The target is a bacterial citrate lyase acyl carrier protein: MVLKTVGVAGTLESSDAMITVEPANQGGIVIDISSSVKRQFGRQIEETVLNTIKELGVENANVKVVDKGALNYALIARTKAAVYRAAESNDYKF

The starting design is a 64-residue minibinder: MTIEEQLEIIKRLLQKLGDFPLEEKFLEIASAVKQGKGSRKELRRALRRLMRAAKKKVAKEMSQ

Here is the predicted structure of the unmutated complex.
């Protein structure tokens, strides 16, 4: 999947996360996480976002995660939405 | 009709629309199904609401 533009999904509300996915030409998938539980769960949040992006076939991207306590299923859904928006794709995988 | 069949129908409707809020809700419900989150009743109700909303928007866009 080829990223064409910046994709944003989610909100900054409680129990949600805002995900921003930007195209990158190289450097792999770089993830910047802002979360009140980053010390405790930052690796898990990063792993979930990374695996979701890789599953969609994206090799390079700059990603910003602002987590407000999102559950894993929601984190996956917001990441997918941001990627689909960034790729301008409607080929939804579920 | 299975949950998976409902999801597939909704997917096809959303592909016609390009509507981001409905797409986001679709992906959320699909993720909850895959992760085993939520009761089966809640998931079916959410899918019915989403299908209704998607069909309504398709009909509105067809009317120009």
């Amino acid at each position: 999947m080829v990223l064409k533009t910046v994709g944003v999904a989610g909100t900054l509300e409680s129990s949600d996360a805002m995900i921003t996915v930007e195209p990158a030409n190289q450097g792999g998938i770089v993830i910047d996480i802002s979360s009140s539980v980053k010390r405790q769960f930052g690796r898990q949040i990063e792993e979930t976002v990374l695996n979701t992006i890789k599953e969609l076939g994206v090799e390079n991207a700059n990603v910003k995660v602002v987590d407000k306590g999102a559950l894993n299923y929601a984190l996956i859904a917001r990441t997918k939405a941001a990627v689909y928006r960034a790729a301008e794709s409607n080929d939804y995988k579920f | 009709m299975t949950i998976e069949e409902q999801l597939e129908i909704i997917k096809r409707l959303l592909q016609k629309l390009g509507d981001f809020p409905l797409e986001e809700k679709f992906l959320e419900i699909a993720s909850a199904v895959k992760q085993g989150k939520g009761s089966r009743k809640e998931l079916r109700r959410a899918l019915r609401r989403l299908m209704r909303a998607a069909k309504k928007k398709v009909a509105k866009e067809m009317s120009q």

The site runs along a target helix bearing Tyr73, Lys80, Tyr84 and Arg85, and continues into a loop with Asn90, Tyr92 and Phe94. The binder's first helix meets that loop, while its second reaches both the helix and the loop. All structures and effects here come from computational prediction of the interface, and none has been confirmed by experiment. Each mutant is made from the running best binder, initially the starting design, and compared with it.

What does F20E do, given that the binder's Phe20 rests against the target's Arg85 and hydrogen-bonds to it through the backbone?

Result: Predicted binding is reduced, and the mutant cannot be placed reliably. Although Arg85 is positive, another acid may be unwelcome beside the binder's Asp19, Glu23 and Glu24.

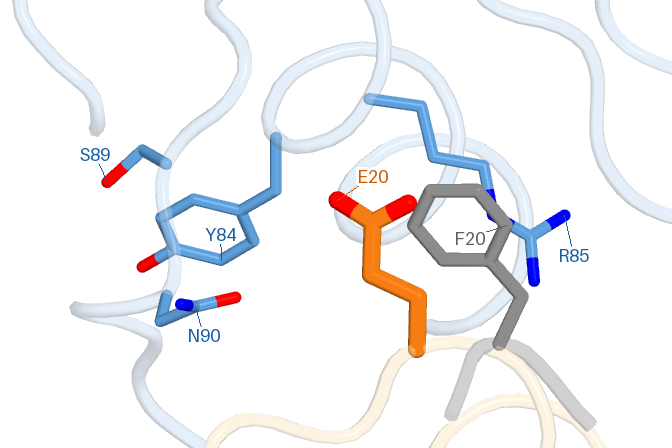
F20E, with the old side chain gray, the new one orange, and target residues including Tyr84, Arg85 and Asn90 blue. Each close-up shows one of several predicted models, with close polar atoms joined by dashes; the text goes by what most predictions agree on, which may be fewer bonds.

What if F20E comes with K11Y and E24V? The binder's Lys11 hydrogen-bonds to the target's Tyr92 backbone and touches Phe94. Its Glu24 bonds to the target's Gly10 backbone and forms a salt bridge with Arg85.

Result: This mutant scores below the starting design. No dependable binding arrangement emerges, and the effects of the three mutations cannot be separated.

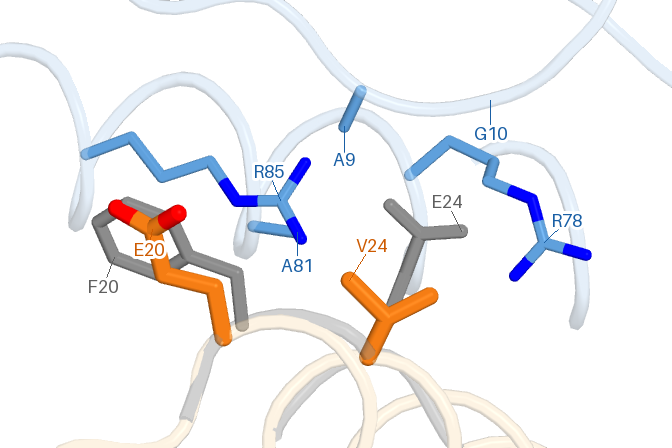
E24V and F20E, overlaid on the earlier pose near target Gly10, Arg78 and Arg85.

How do F20N, S31V and Q35L fare together? Phe20 lies against the target's Arg85, Ser31 touches its Tyr73 and bonds to that residue's backbone, and Gln35 contacts its Tyr73 and Ile76.

Result: Predicted binding is improved, and this becomes the running best. Val31 reaches the target's Tyr73, Ile76, Ala77 and Lys80, while Leu35 stays on Tyr73. Asn20 only grazes the target, but the binder's Asp19 and Glu23 gain salt bridges to Arg85. Nonpolar packing and charge pairing may both help, though no single mutation can be credited.

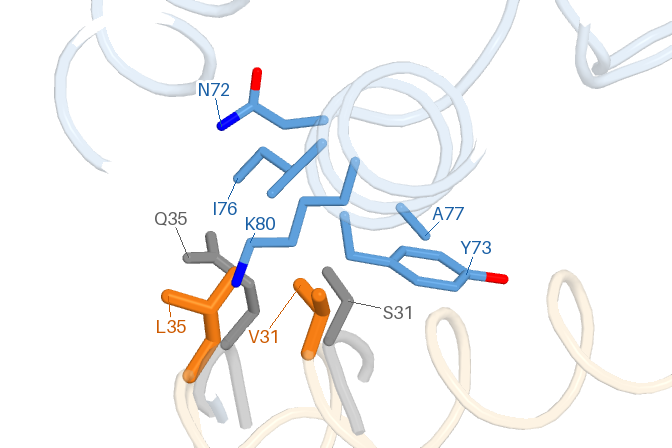
S31V and Q35L beside target Tyr73, Ile76, Ala77 and Lys80.

What follows from K11Q, where Lys11 bonds to the target's Tyr92 backbone and lies against both Tyr92 and Phe94?

Result: Computed binding goes down sharply, leaving the binder's position uncertain. Glutamine can donate hydrogen bonds, but probably lacks the reach or charge that suits lysine to this loop.

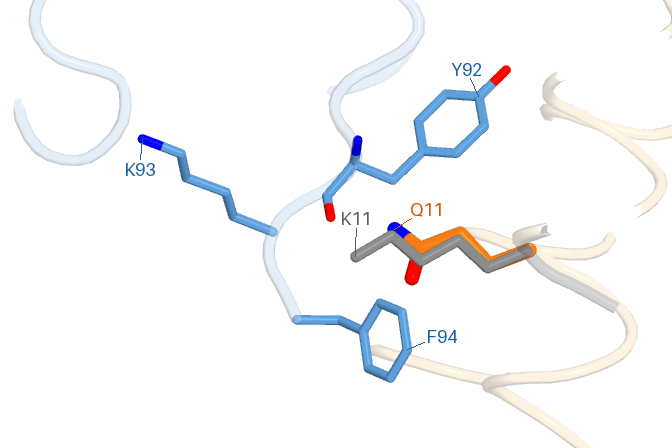
K11Q, overlaid on the earlier pose beside target Tyr92 and Phe94.

What is the effect of L27V, given that Leu27 nestles against Lys80, Ala81 and Tyr84 on the target helix?

Result: The mutant scores far below the running best and has no reliable placement. Valine is also hydrophobic, but it is shorter and branches nearer the backbone, so it may fail to fill the same space.

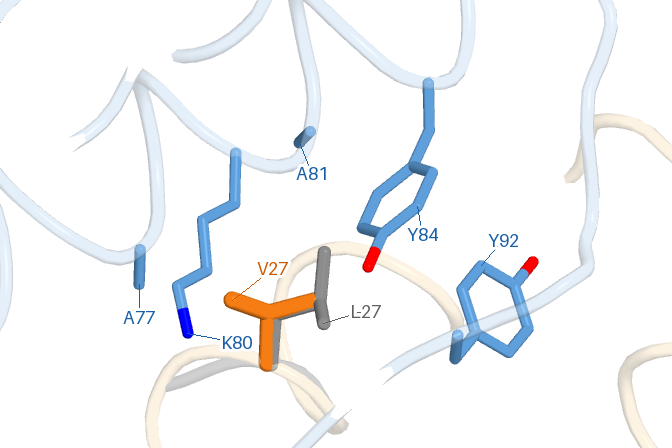
L27V, overlaid on the earlier pose near target Lys80, Ala81 and Tyr84.

How does Q15S compare? Gln15 rests on the target's Asn90 and hydrogen-bonds with it through both backbone and side chain.

Result: Predicted binding is greatly reduced. Ser15 keeps only the bond made by its backbone, and the binder's Lys11 loses touch with the target's Phe94. Serine seems too short to hold this loop.

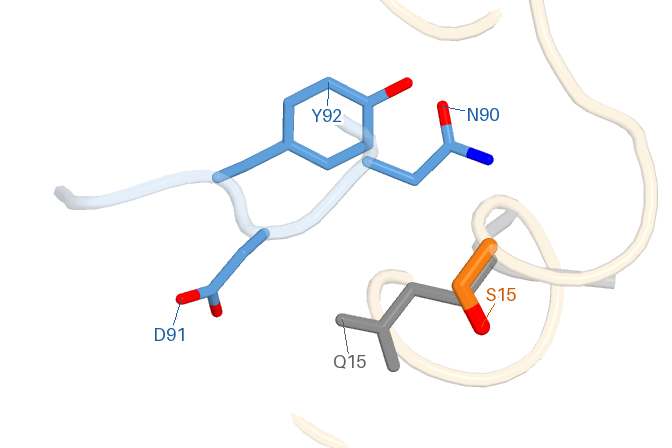
Q15S beside target Asn90, Asp91 and Tyr92.

What happens with N20V, where Asn20 brushes the target's Arg85 and Tyr92?

Result: Computed binding goes down steeply. Val20 still grazes Arg85, and the binder's Glu28 gains contact with the target's Ala77, so the contacts do not explain the loss. A beta-branched residue may suit the start of this helix poorly.

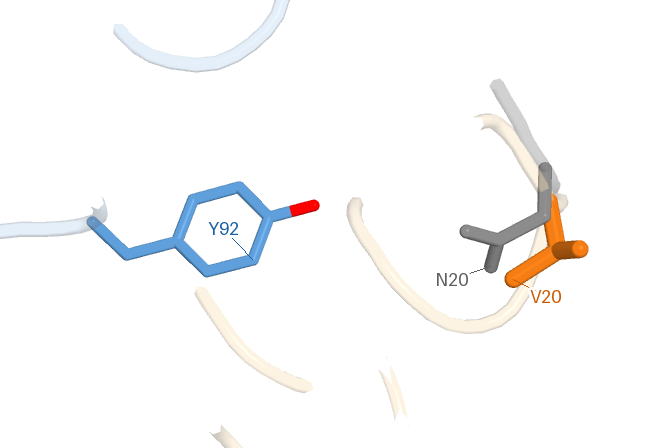
N20V with target Tyr92.

What does A32M do, at a position where Ala32 only skims the target's Tyr73?

Result: The mutant scores far above the running best and replaces it. Met32 now lies against Tyr73, probably because its long, flexible, nonpolar side chain can cover an aromatic surface that alanine hardly reaches.

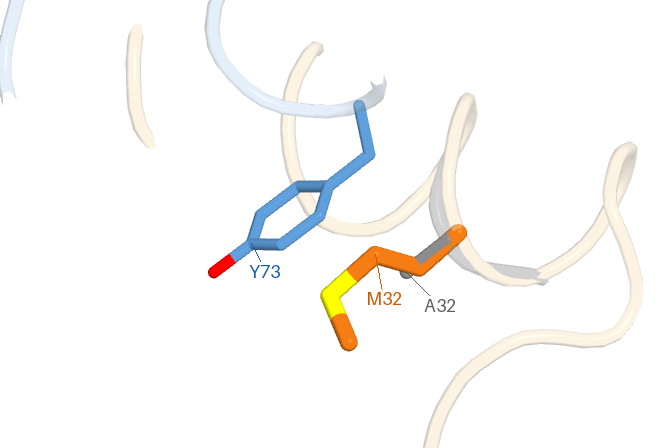
A32M beside target Tyr73.

What about G18N, in a binder loop where Gly18 makes no lasting contact with the target?

Result: Computed binding goes up, and the mutation is carried forward. Asn18 has no lasting contact either. The binder's Asn20 settles against the target's Arg85, and its Glu28 against Ala77 and Arg78, while its Glu24 lets go of the target's Ala9, Gly10 and Arg78. The benefit is presumably indirect, perhaps through the shape of the loop.

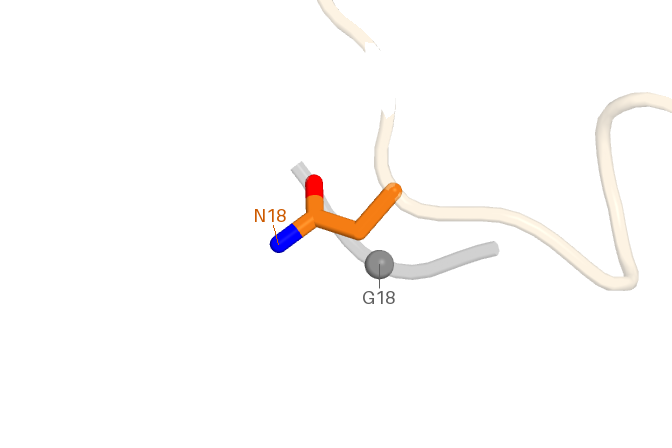
G18N, with no target residue near enough to draw.

How does E24W fare, given that Glu24 now leans on the target's Arg85 and forms a salt bridge with it?

Result: Predicted binding is much reduced, with no well-defined complex. Tryptophan removes the charge pairing, and its bulk may also crowd the site.

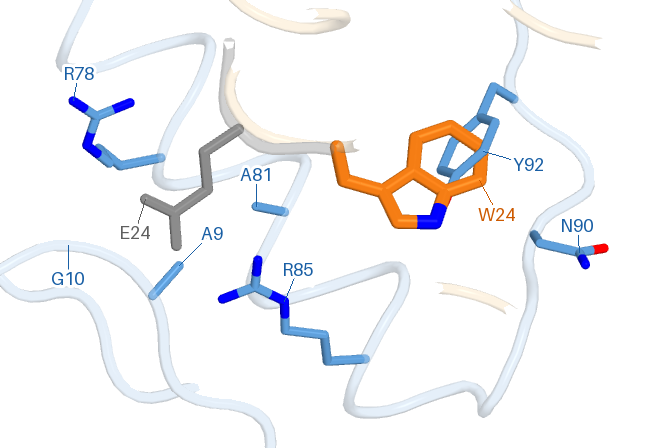
E24W, overlaid on the earlier pose near target Gly10, Arg78 and Arg85.

And what if E24T replaces that same partner of Arg85 with a small polar residue?

Result: This mutant scores below the running best. Thr24 hydrogen-bonds to Arg85, and the binder's Glu28 loses its packing against the target's Ala77 and Arg78. A neutral hydrogen bond appears to be only a partial substitute for the salt bridge.

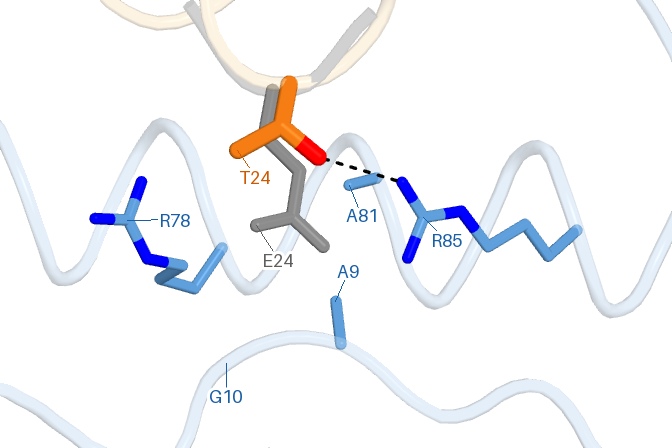
E24T near target Arg78, Ala81 and Arg85.

What comes of E4T, early in the first helix, where Glu4 makes glancing contact with the target's Phe94?

Result: Predicted binding is essentially unchanged, and Glu4 stays. Thr4 makes the same faint contact, while others are traded elsewhere. This position probably lies too near the edge to matter much.

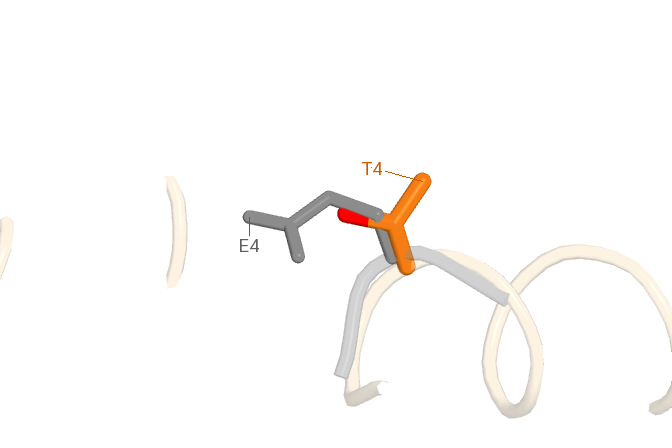
E4T, with no target residue within drawing distance.

What does V31A do, where Val31 sits among the target's Tyr73, Ile76, Ala77 and Lys80?

Result: The mutant scores about level with the running best, which keeps Val31. Ala31 retains Tyr73 and Ile76, and the binder's Glu24 regains its links to the target's Gly10 and Arg78. Valine's extra packing may be dispensable, or offset by such shifts.

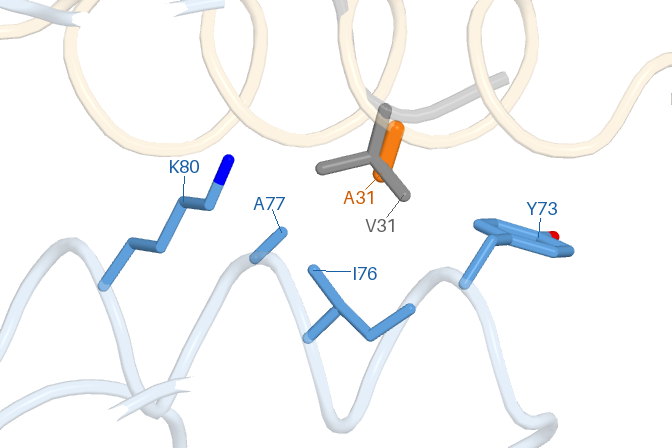
V31A among target Tyr73, Ile76, Ala77 and Lys80.

How does K11G compare, with Lys11 still bonded to the target's Tyr92 backbone and lying along Tyr92 and Phe94?

Result: Computed binding goes down heavily, and the binder finds no settled position. Glycine has no side chain to make these contacts and may also loosen the helix.

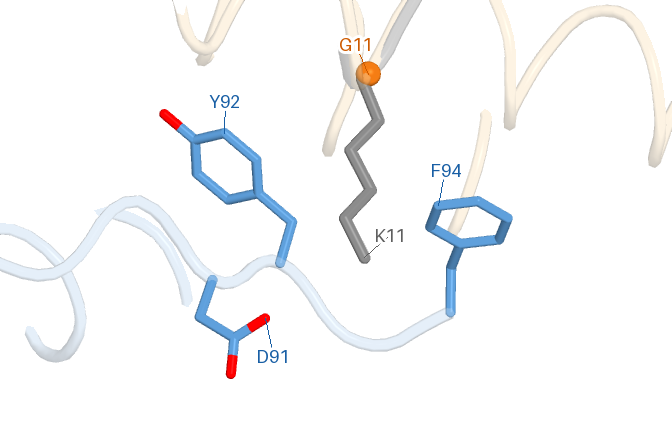
K11G, overlaid on the earlier pose beside target Asp91, Tyr92 and Phe94.

What happens when V31I adds one carbon to the side chain touching the target's Tyr73, Ile76, Ala77 and Lys80?

Result: Predicted binding is strongly reduced. Ile31 touches the same residues, so the contacts offer no explanation. Since alanine is tolerated, the space may simply be too tight for anything larger than valine.

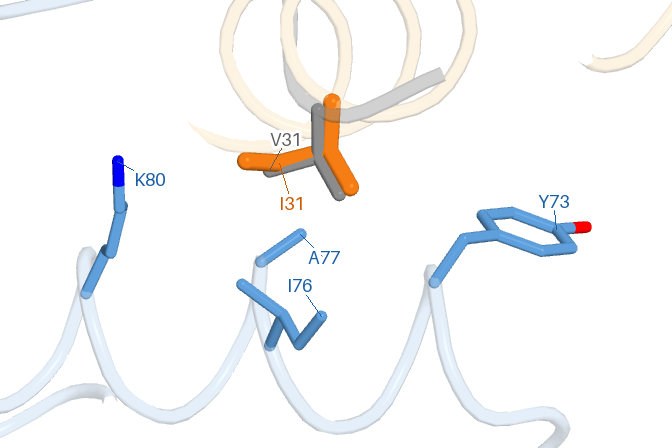
V31I among target Tyr73, Ile76, Ala77 and Lys80.

What do F26L, L27M and K34Y do together? Phe26 contacts the target's Tyr92 and Phe94, and Leu27 its Ala77, Lys80, Ala81 and Tyr84. Lys34 forms a salt bridge with the target's Glu55, close to the like charge of Lys80.

Result: The mutant scores far below the running best, and its placement is unreliable. Altered aromatic packing, a different fit at position 27 and the missing salt bridge could each contribute.

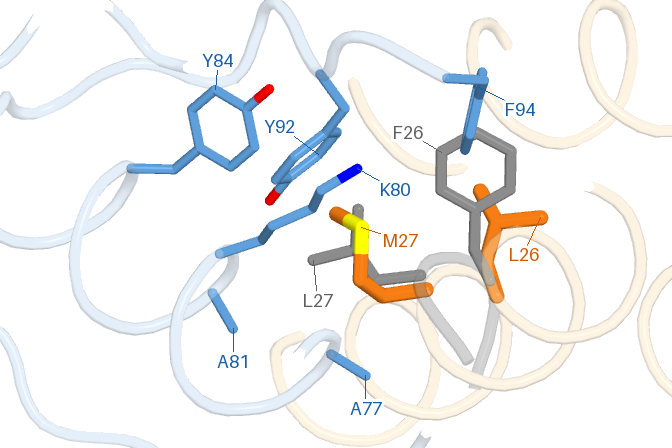
L27M and F26L near target Lys80, Tyr84, Tyr92 and Phe94.

What is the effect of E23Y? Glu23 forms a salt bridge with the target's Arg85, and both touches and hydrogen-bonds to its Tyr92.

Result: Computed binding goes down by a wide margin. Tyr23 spreads across the target's Ala81, Tyr84, Arg85 and Tyr92, and the binder's Asp19 pairs with Arg85. However, both polar links from position 23 vanish, as does Asn20's hold on Arg85. Broader packing apparently cannot make up for them.

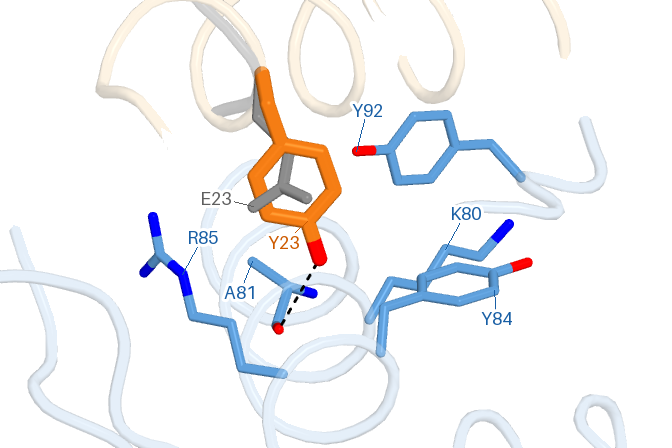
E23Y among target Ala81, Tyr84, Arg85 and Tyr92.

How do L7R, F26L and K34I fare in combination? Leu7 rests on the target's Phe94, Phe26 on its Tyr92 and Phe94, and Lys34 pairs with its Glu55.

Result: Predicted binding is greatly reduced, and the binder shifts on the target. Arg7 and Leu26 make no lasting contact, Lys11 loses the target loop, and Ile34 now meets Phe94. The nonpolar cradle around Phe94 is probably disrupted, though no one mutation can be blamed.

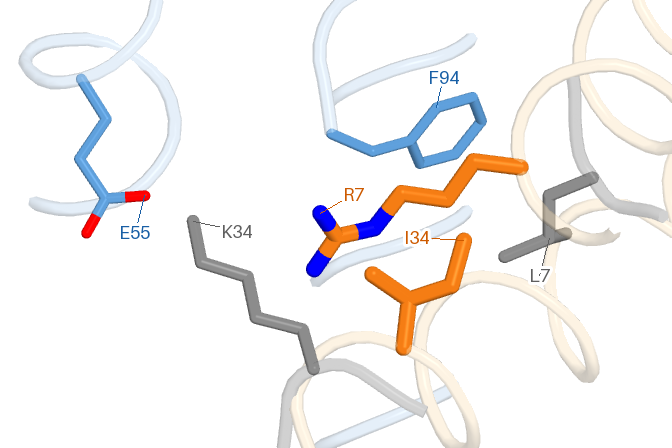
K34I and L7R with target Glu55 and Phe94.

The overall best design carries G18N, F20N, S31V, A32M and Q35L. It scores far above the start, and its interface is predicted with confidence.

Its sequence is: MTIEEQLEIIKRLLQKLNDNPLEEKFLEIAVMVKLGKGSRKELRRALRRLMRAAKKKVAKEMSQ

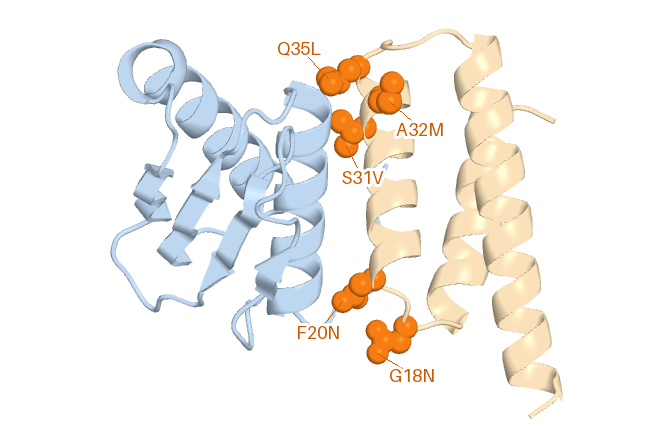
The final complex, with the target pale blue, the binder pale orange and the side chains that differ from the start as orange spheres.

The predictions favor a binder that holds three parts of this target. At the target loop from Asn90 to Phe94, they favor the long side chains of Lys11 and Gln15 for backbone hydrogen bonds, with Leu7 and Phe26 against the aromatic rings, although those two are changed only alongside other mutations. Around the target's Arg85, they favor glutamates at binder positions 23 and 24. Along the target helix, they favor closely fitted nonpolar residues from the binder: leucine at 27, valine or alanine at 31, and methionine at 32 to reach Tyr73. Asparagine at binder position 18 appears to help indirectly.

The changes to avoid, on these predictions, are shortening the binder's side chains at 11, 15 or 27, replacing the acids at 23 or 24, enlarging 31 to isoleucine, and putting glutamate or valine at 20.